A surface crowded with charged side chains poses a chemical problem: a binder must make up for the water it displaces from them while also fitting the nonpolar groups in between. This site on glia maturation factor beta is such a surface, with arginine, lysine, acidic and aromatic residues spread over helix, strand and loop.

Target sequence: MSESLVVCDVAEDLVEKLRKFRFRKETHNAAIIMKIDKDERLVVLDEELEGVSPDELKDELPERQPRFIVYSYKYQHDDGRVSYPLCFIFSSPVGCKPEQQMMYAGSKNKLVQTAELTKVFEIRNTEDLTEEWLREKLGFFH

Starting minibinder, 67 residues: PSPEEEETRRIKRIEKILQIIIAILYYQLQQTGDEDEEEILRLQIRIEILNQIGDMLVAYIKRRANQ

Structure prediction before any mutation:
Amino acid sequence: MSESLVVCDVAEDLVEKLRKFRFRKETHNAAIIMKIDKDERLVVLDEELEGVSPDELKDELPERQPRFIVYSYKYQHDDGRVSYPLCFIFSSPVGCKPEQQMMYAGSKNKLVQTAELTKVFEIRNTEDLTEEWLREKLGFFH
Amino acid sequence: PSPEEEETRRIKRIEKILQIIIAILYYQLQQTGDEDEEEILRLQIRIEILNQIGDMLVAYIKRRANQ
Repeated sequence: MSESLVVCDVAEDLVEKLRKFRFRKETHNAAIIMKIDKDERLVVLDEELEGVSPDELKDELPERQPRFIVYSYKYQHDDGRVSYPLCFIFSSPVGCKPEQQMMYAGSKNKLVQTAELTKVFEIRNTEDLTEEWLREKLGFFH
Repeated sequence: PSPEEEETRRIKRIEKILQIIIAILYYQLQQTGDEDEEEILRLQIRIEILNQIGDMLVAYIKRRANQ
């Protein structure tokens, strides 16, 4: 019998917060950081951040624990246009406990579907989360 | 000026107009009440479409310049 992958549900209050975040009107950077509550087997809110750059967001991430992030990034295009794409970022650092990595990996798709996001990126070290990296990933999406 | 240069000038003018329209739409978004989710979504969709058009125009100019 193949081992079943754990898929955590999304806490109800987090679902509503993600919905409101998608309809946000603010024109500055903002992030929701989420984690898995192992005992409840739920994806729950970890932290809400306003006005943070990608580098500042990086500093809020644990180096040896996974996290899910939804990030509204003020993307200034070369031609002067400004947009605020919503990005889903899965931080899965090297050195995390295998059990944690499996729980997060197994729960990612359900969370992405719940957040209704299409720009999904992954980093394997928190130091990879830089403005240059994010701009490159977002420039790929036309 | 050549016809190609004239076309580029017109496209860049269109890009500046798009920038202004997008800025106006963001201003309207800021003025929309939080409970009016339908209008918020409508404005967000318009902004997304206009940004996609802007991306296509920038890509067109770059592709032509490399030929």

The binder's two helices and connecting loop face mainly target residues R19 to T27 and H77 to Y84. All structures and outcomes here are computed, and none is measured. Each mutant is made from, and compared with, the parent sequence, meaning the best design so far.

## Mutant 1

Would Y26N be worth keeping for binding purposes?

Result: No, predicted binding declines. Binder Y26, on the first helix, rests against target S83 and Y84. With asparagine there, the binder cannot be placed reliably, which suggests that a small amide is a poor substitute for the broad aromatic ring.

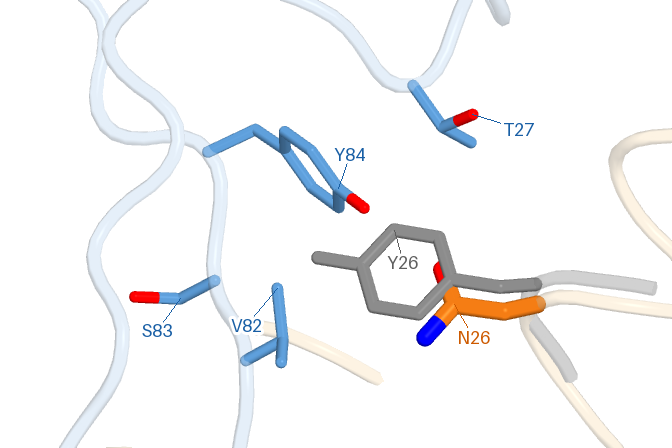
Y26N is shown near target T27, V82, S83 and Y84, with the old side chain gray, the new one orange and target residues blue. Only one of the repeated predictions is pictured each time, with dashes for its possible hydrogen bonds; the text counts only contacts that most of the models share.

## Mutant 2

True or false: Q30E with G54Q strengthens binding to the target?

Result: False; modelled binding gets weaker. In the parent sequence, binder Q30 only grazes target K25, E26 and T27, and binder G54 lies at the fringe of target D79 and R81. The mutant has no dependable bound structure, so contacts cannot show whether added charge or added bulk is responsible.

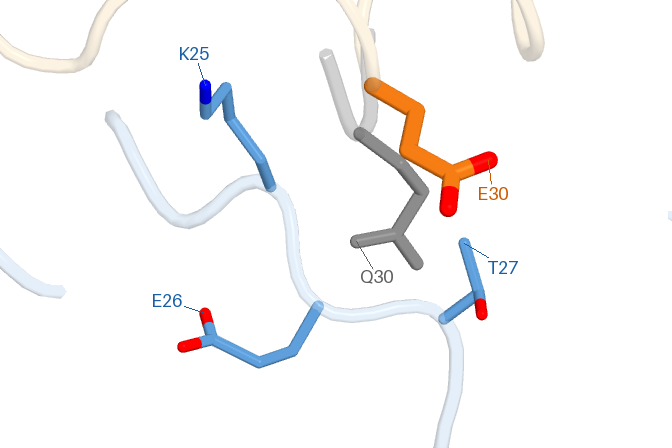
Q30E is shown near target K25, E26 and T27.

## Mutant 3

Does Y26N with G54D weaken or strengthen the binder's grip?

Result: It weakens the predicted grip. The ring that meets target S83 and Y84 is removed, an acid is introduced near target D79, and the binder's placement becomes uncertain. Y26N is unfavorable alone, so the effect of G54D remains unknown.

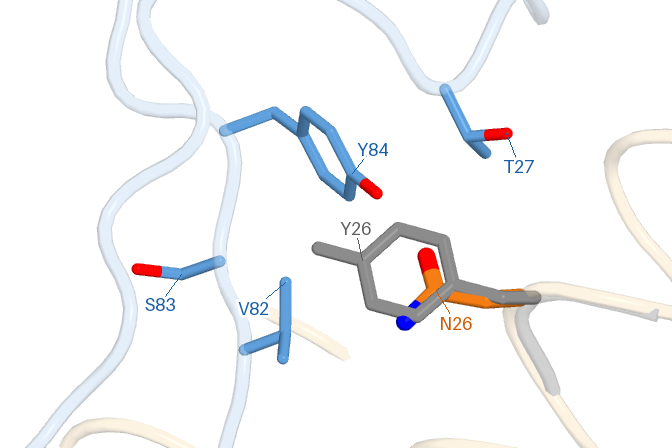
Y26N is shown near target T27, V82, S83 and Y84, with the mutant overlaid on the parent's pose.

## Mutant 4

Is D55W predicted to improve on the parent sequence?

Result: No, it is a step backward. Binder D55, on the second helix, forms a salt bridge with target R81, hydrogen bonds to target H77 and touches target H142. No trustworthy arrangement emerges with tryptophan, plausibly because it adds bulk while removing the charge that complements the arginine.

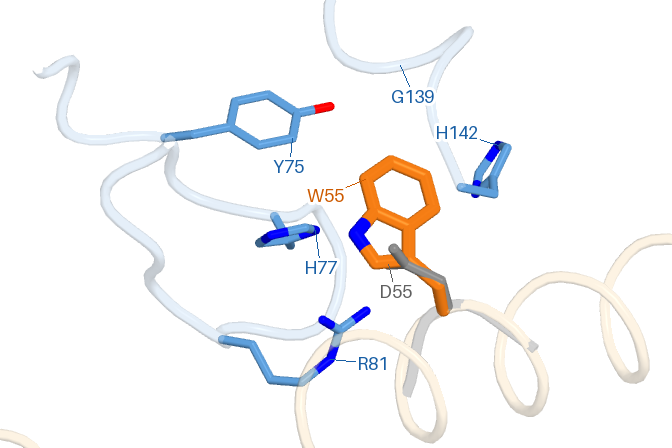
D55W is shown near target H77, R81 and H142, with the mutant overlaid on the parent's pose.

## Mutant 5

If Q19A and G33E were adopted, would they be worth keeping?

Result: Yes, predicted binding improves greatly. Binder Q19, on the first helix, lies against target G80 and R81, and alanine retains the R81 contact. Binder loop position 33 only brushes target K25 before and after. Elsewhere, binder E15 and Q30 gain contact with target D79 and T27 respectively, while binder D55 loses its hydrogen bond to target H77.

A smaller side chain at 19 may let the helix settle better, but neither mutation is tested alone. Both enter the parent sequence.

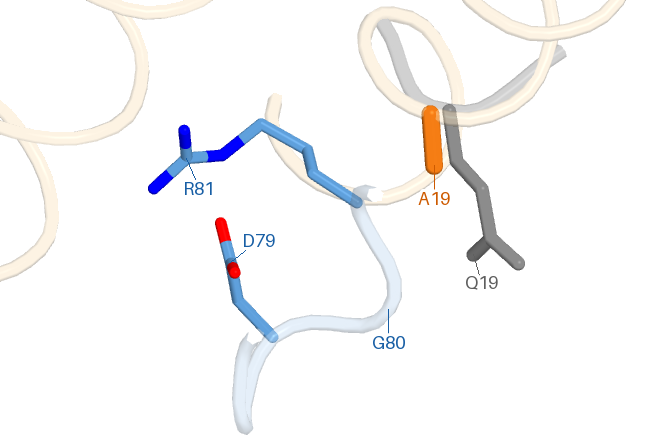
Q19A is shown near target D79, G80 and R81.

## Mutant 6

True or false: Q44K strengthens binding?

Result: True, computed binding improves. On the binder's second helix, lysine preserves glutamine's hydrogen bonds to the backbone of target R22 and R24 and adds a salt bridge with target E26. Its ammonium group appears to suit both the backbone oxygens and the nearby acid. Binder N51 also gains a hydrogen bond to the backbone of target V82. Q44K is carried forward.

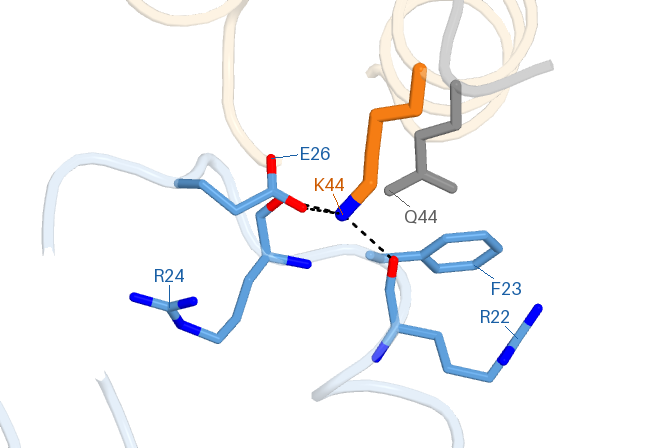
Q44K is shown near target R22, F23, R24 and E26.

## Mutant 7

Do E15I and T32V together loosen or tighten the grip?

Result: They tighten the predicted grip. On the binder's first helix, E15 holds a negative charge beside target D79; isoleucine keeps the contact without the like charge. Binder loop residue 32 hydrogen bonds to target K25 through its backbone, and valine preserves that bond. Relief of repulsion is plausible, but the valine could also account for the gain. Both mutations join the parent sequence.

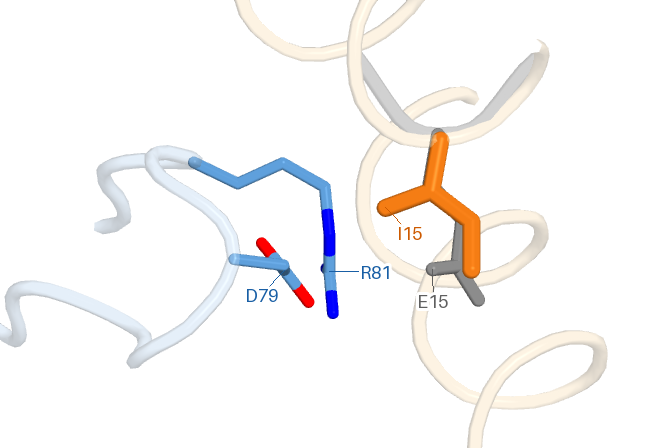
E15I is shown near target D79 and R81.

## Mutant 8

Is K44W expected to be an improvement on the parent sequence?

Result: No, it is a predicted setback. Tryptophan keeps a hydrogen bond to the backbone of target R24 and reaches target Y84, but gives up the bond to target R22 and the salt bridge with target E26. Binder E37 also loses contact with target F23. The new aromatic contact apparently cannot repay these losses.

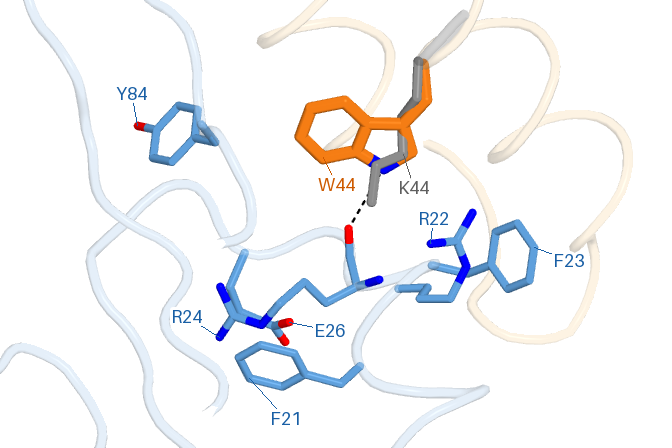
K44W is shown near target R22, F23, R24, E26 and Y84.

## Mutant 9

Would I15E with K62L be worth adopting?

Result: Not especially; predicted binding barely changes. Binder E15 again sits near the like charge of target D79, but now also forms a salt bridge with target R81, which may compensate. Binder position 62, on the second helix, makes no lasting target contact with either side chain. The parent sequence keeps I15 and K62.

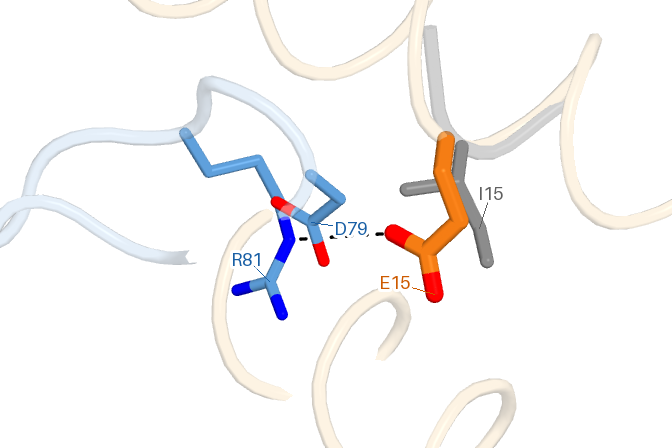
I15E is shown near target D79 and R81.

## Mutant 10

True or false: D34H with D55V strengthens binding?

Result: False; binding is predicted to weaken. Binder loop residue D34 forms a salt bridge with target K25, which histidine hardly reaches. At binder position 55, valine touches target H142 but forfeits the salt bridge with target R81. Losing these charge pairs probably explains the decline, though their shares cannot be separated.

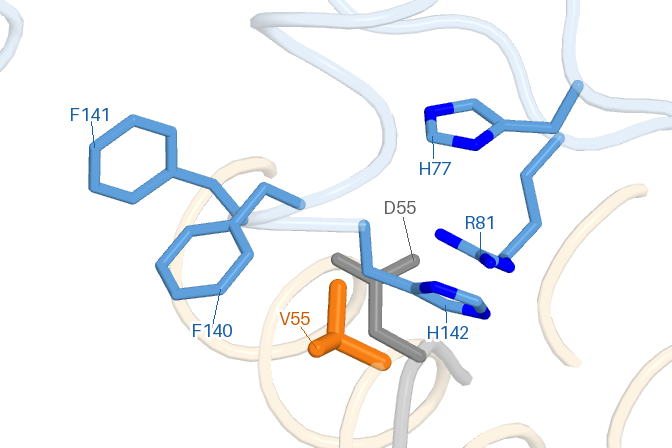
D55V is shown near target H77, R81 and H142.

## Mutant 11

Do L29K and V32A weaken or strengthen the binder's hold?

Result: They weaken it in the model. Binder L29, on the first helix, lies along target K25, whereas lysine pairs with target E26. Binder K44 loses its own bridge to that acid and its bond to the target R24 backbone, and binder I40 leaves target K25. The binder's lysines may be competing for one partner. Binder A32 retains the backbone bond to target K25, but could still contribute to the decline.

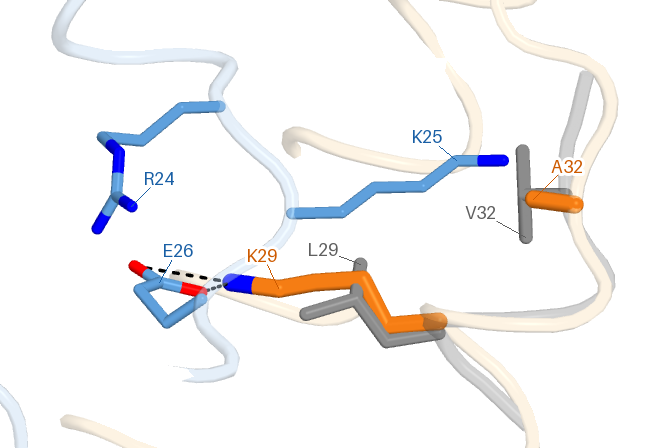
L29K and V32A are shown near target R24, K25 and E26.

## Mutant 12

Is the mutant with V32A and G54A predicted to surpass the parent sequence?

Result: No, it is a large step backward. Binder A32 again keeps its backbone bond to target K25. On the second helix, the new methyl group of binder A54 presses against target R81, and binder N51 loses its backbone hydrogen bond to that arginine. Binder A19 and Y26 lose contact with target G80 and V82 respectively. Crowding at 54 is a reasonable inference, although V32A may share the blame.

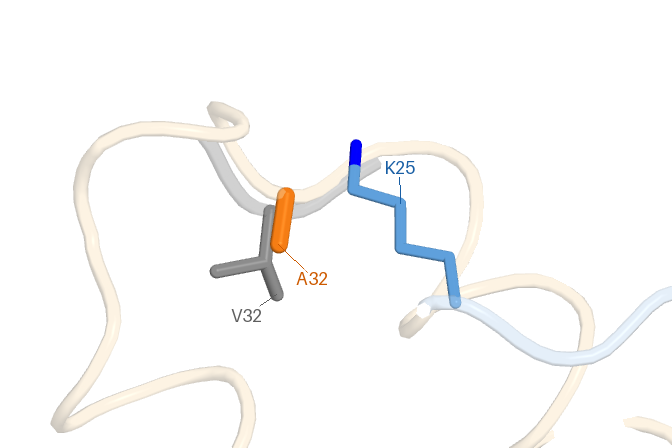
V32A is shown near target K25.

## Mutant 13

If I40Q and K44W were introduced, would they be worth retaining?

Result: No, computed binding declines. Binder I40, on the second helix, contacts target F23 and K25, while glutamine keeps only the latter. Binder W44 meets target F23 but makes none of lysine's polar links to target R22, R24 and E26. Since K44W is unfavorable alone, the cost of I40Q is unclear.

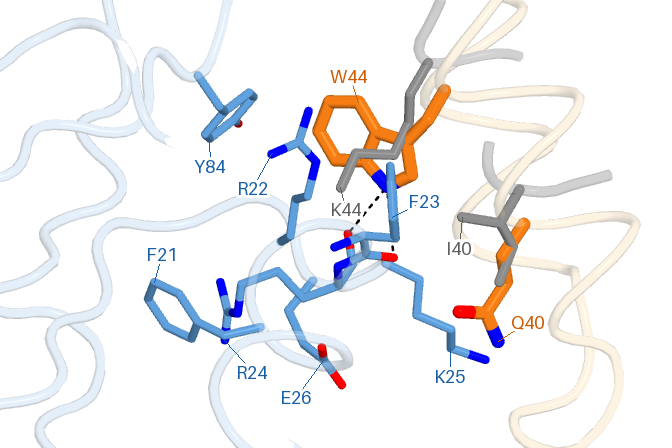
K44W and I40Q are shown near target R22, F23, R24, K25 and E26.

## Mutant 14

True or false: K44R strengthens binding?

Result: False; predicted binding gets weaker. Arginine still hydrogen bonds to the backbone of target R22 and R24, but misses the salt bridge with target E26. Binder A19 and Y26 also slip from target G80 and V82. Positive charge alone seems insufficient: the broad guanidinium group may fit less well than lysine's compact tip.

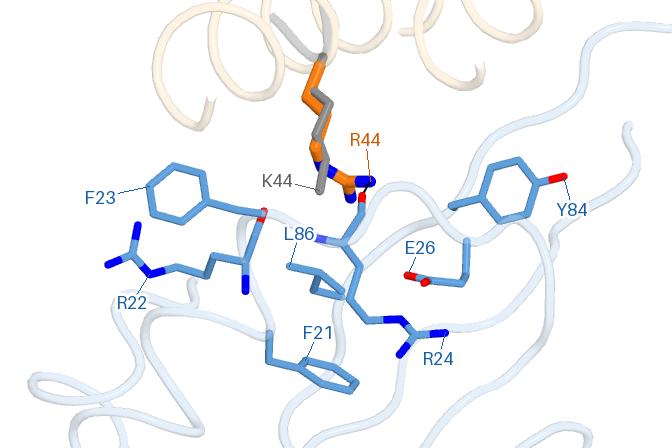
K44R is shown near target R22, R24, E26 and Y84.

## Mutant 15

Does E37V with V58W weaken or strengthen the grip?

Result: It weakens the modelled grip. Both positions are on the binder's second helix. Binder E37 forms a salt bridge with target R19 and touches target F23, and valine does neither. Binder W58 makes fuller contact with target D79, while target F23 loses binder I40 and gains binder K44. The lost charge pair is a likely cause, though it is not isolated.

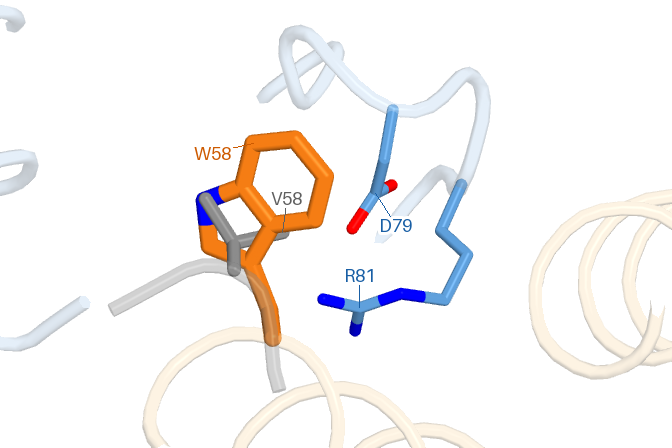
V58W is shown near target D79 and R81.

## Mutant 16

Is A19L with Y26L expected to improve on the parent sequence?

Result: No, it is predicted to fall behind. Binder L19 still meets target G80 and R81, and binder L26 still meets target V82 and Y84. Binder Q30 and N51 even gain contacts with target K25 and S83 respectively. The contacts do not explain this decline.

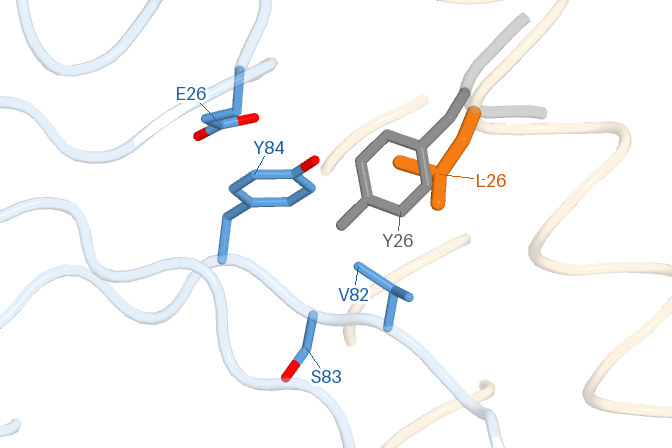
Y26L is shown near target V82, S83 and Y84.

## Mutant 17

Would I22Q and I40R be worth keeping?

Result: No, predicted binding falls sharply. Binder I22, on the first helix, leans against target R81, which glutamine only skims. Binder R40 keeps contact with target K25 but loses target F23. Binder A19, Y26 and E37 also lose target G80, V82 and F23 respectively. Together, the polar replacements seem to loosen packing across the site, and arginine may be unwelcome beside a target lysine.

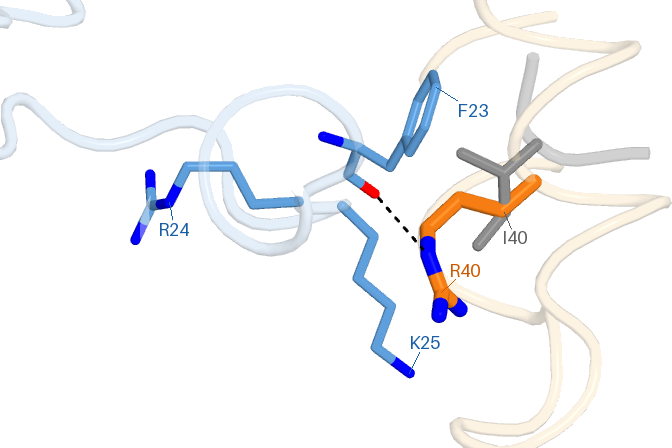
I40R is shown near target F23, R24 and K25.

## Mutant 18

True or false: I20R with N51D strengthens binding?

Result: False; computed binding weakens. Binder position 20 has no persistent target contact in either form. On the second helix, binder D51 keeps its backbone bond to target R81 and forms a salt bridge with it, but loses the hydrogen bond to the target V82 backbone. Binder A19 and Y26 also lose target G80 and V82. Aspartate lacks asparagine's side-chain hydrogen bond donor, which may matter here, although an indirect effect of I20R is possible.

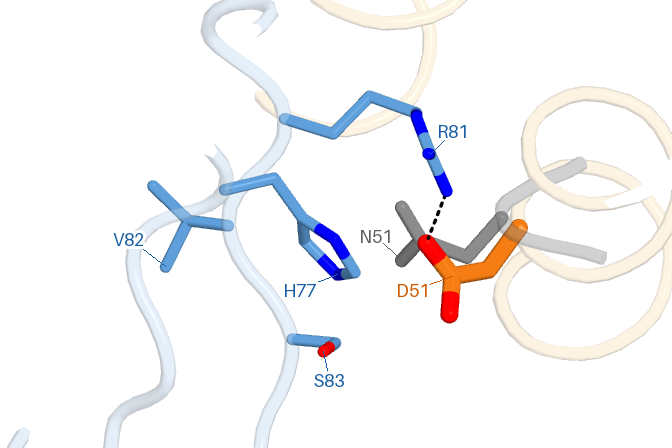
N51D is shown near target H77, R81, V82 and S83.

## The best design and what the target favors

Mutant 7 is the best design overall. It carries E15I, Q19A, T32V, G33E and Q44K, has a confidently modelled interface, and is predicted to bind far better than the start.

Final sequence: PSPEEEETRRIKRIIKILAIIIAILYYQLQQVEDEDEEEILRLKIRIEILNQIGDMLVAYIKRRANQ

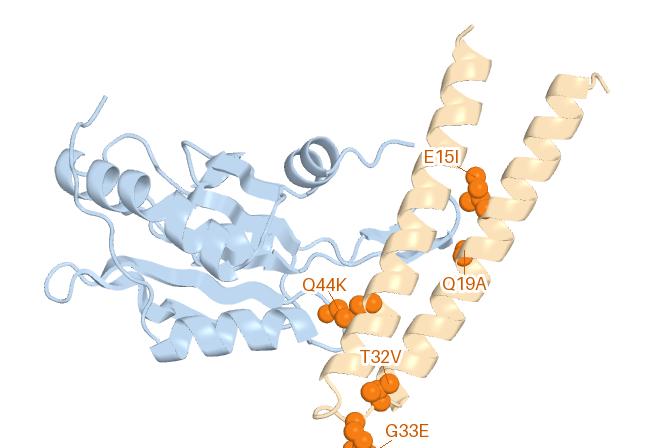
The final complex is shown with the target pale blue, the binder pale orange and the side chains that differ from the start as orange spheres.

The predictions favor a binder that gives the target's charges well-placed partners: binder D34, E37 and D55 for target K25, R19 and R81 respectively. At binder position 44 they favor lysine, which engages both target E26 and the backbone of target R22 and R24, over glutamine, arginine or tryptophan. The amide of binder N51 links target R81 and V82.

Between these polar anchors, the favored design has aliphatic side chains: binder I22 against target R81, binder L29 and I40 against target K25, and binder I40 and L41 against target F23. The ring of binder Y26 covers target V82 and Y84. Small residues at binder 19 and 54 and valine at 32 also appear preferable, while position 15 seems to tolerate isoleucine or glutamate, though this evidence comes only from paired mutations.

The predictions argue against removing the paired acids, making the packing residues polar, adding bulk beside target R81, or giving binder K44 a rival for target E26.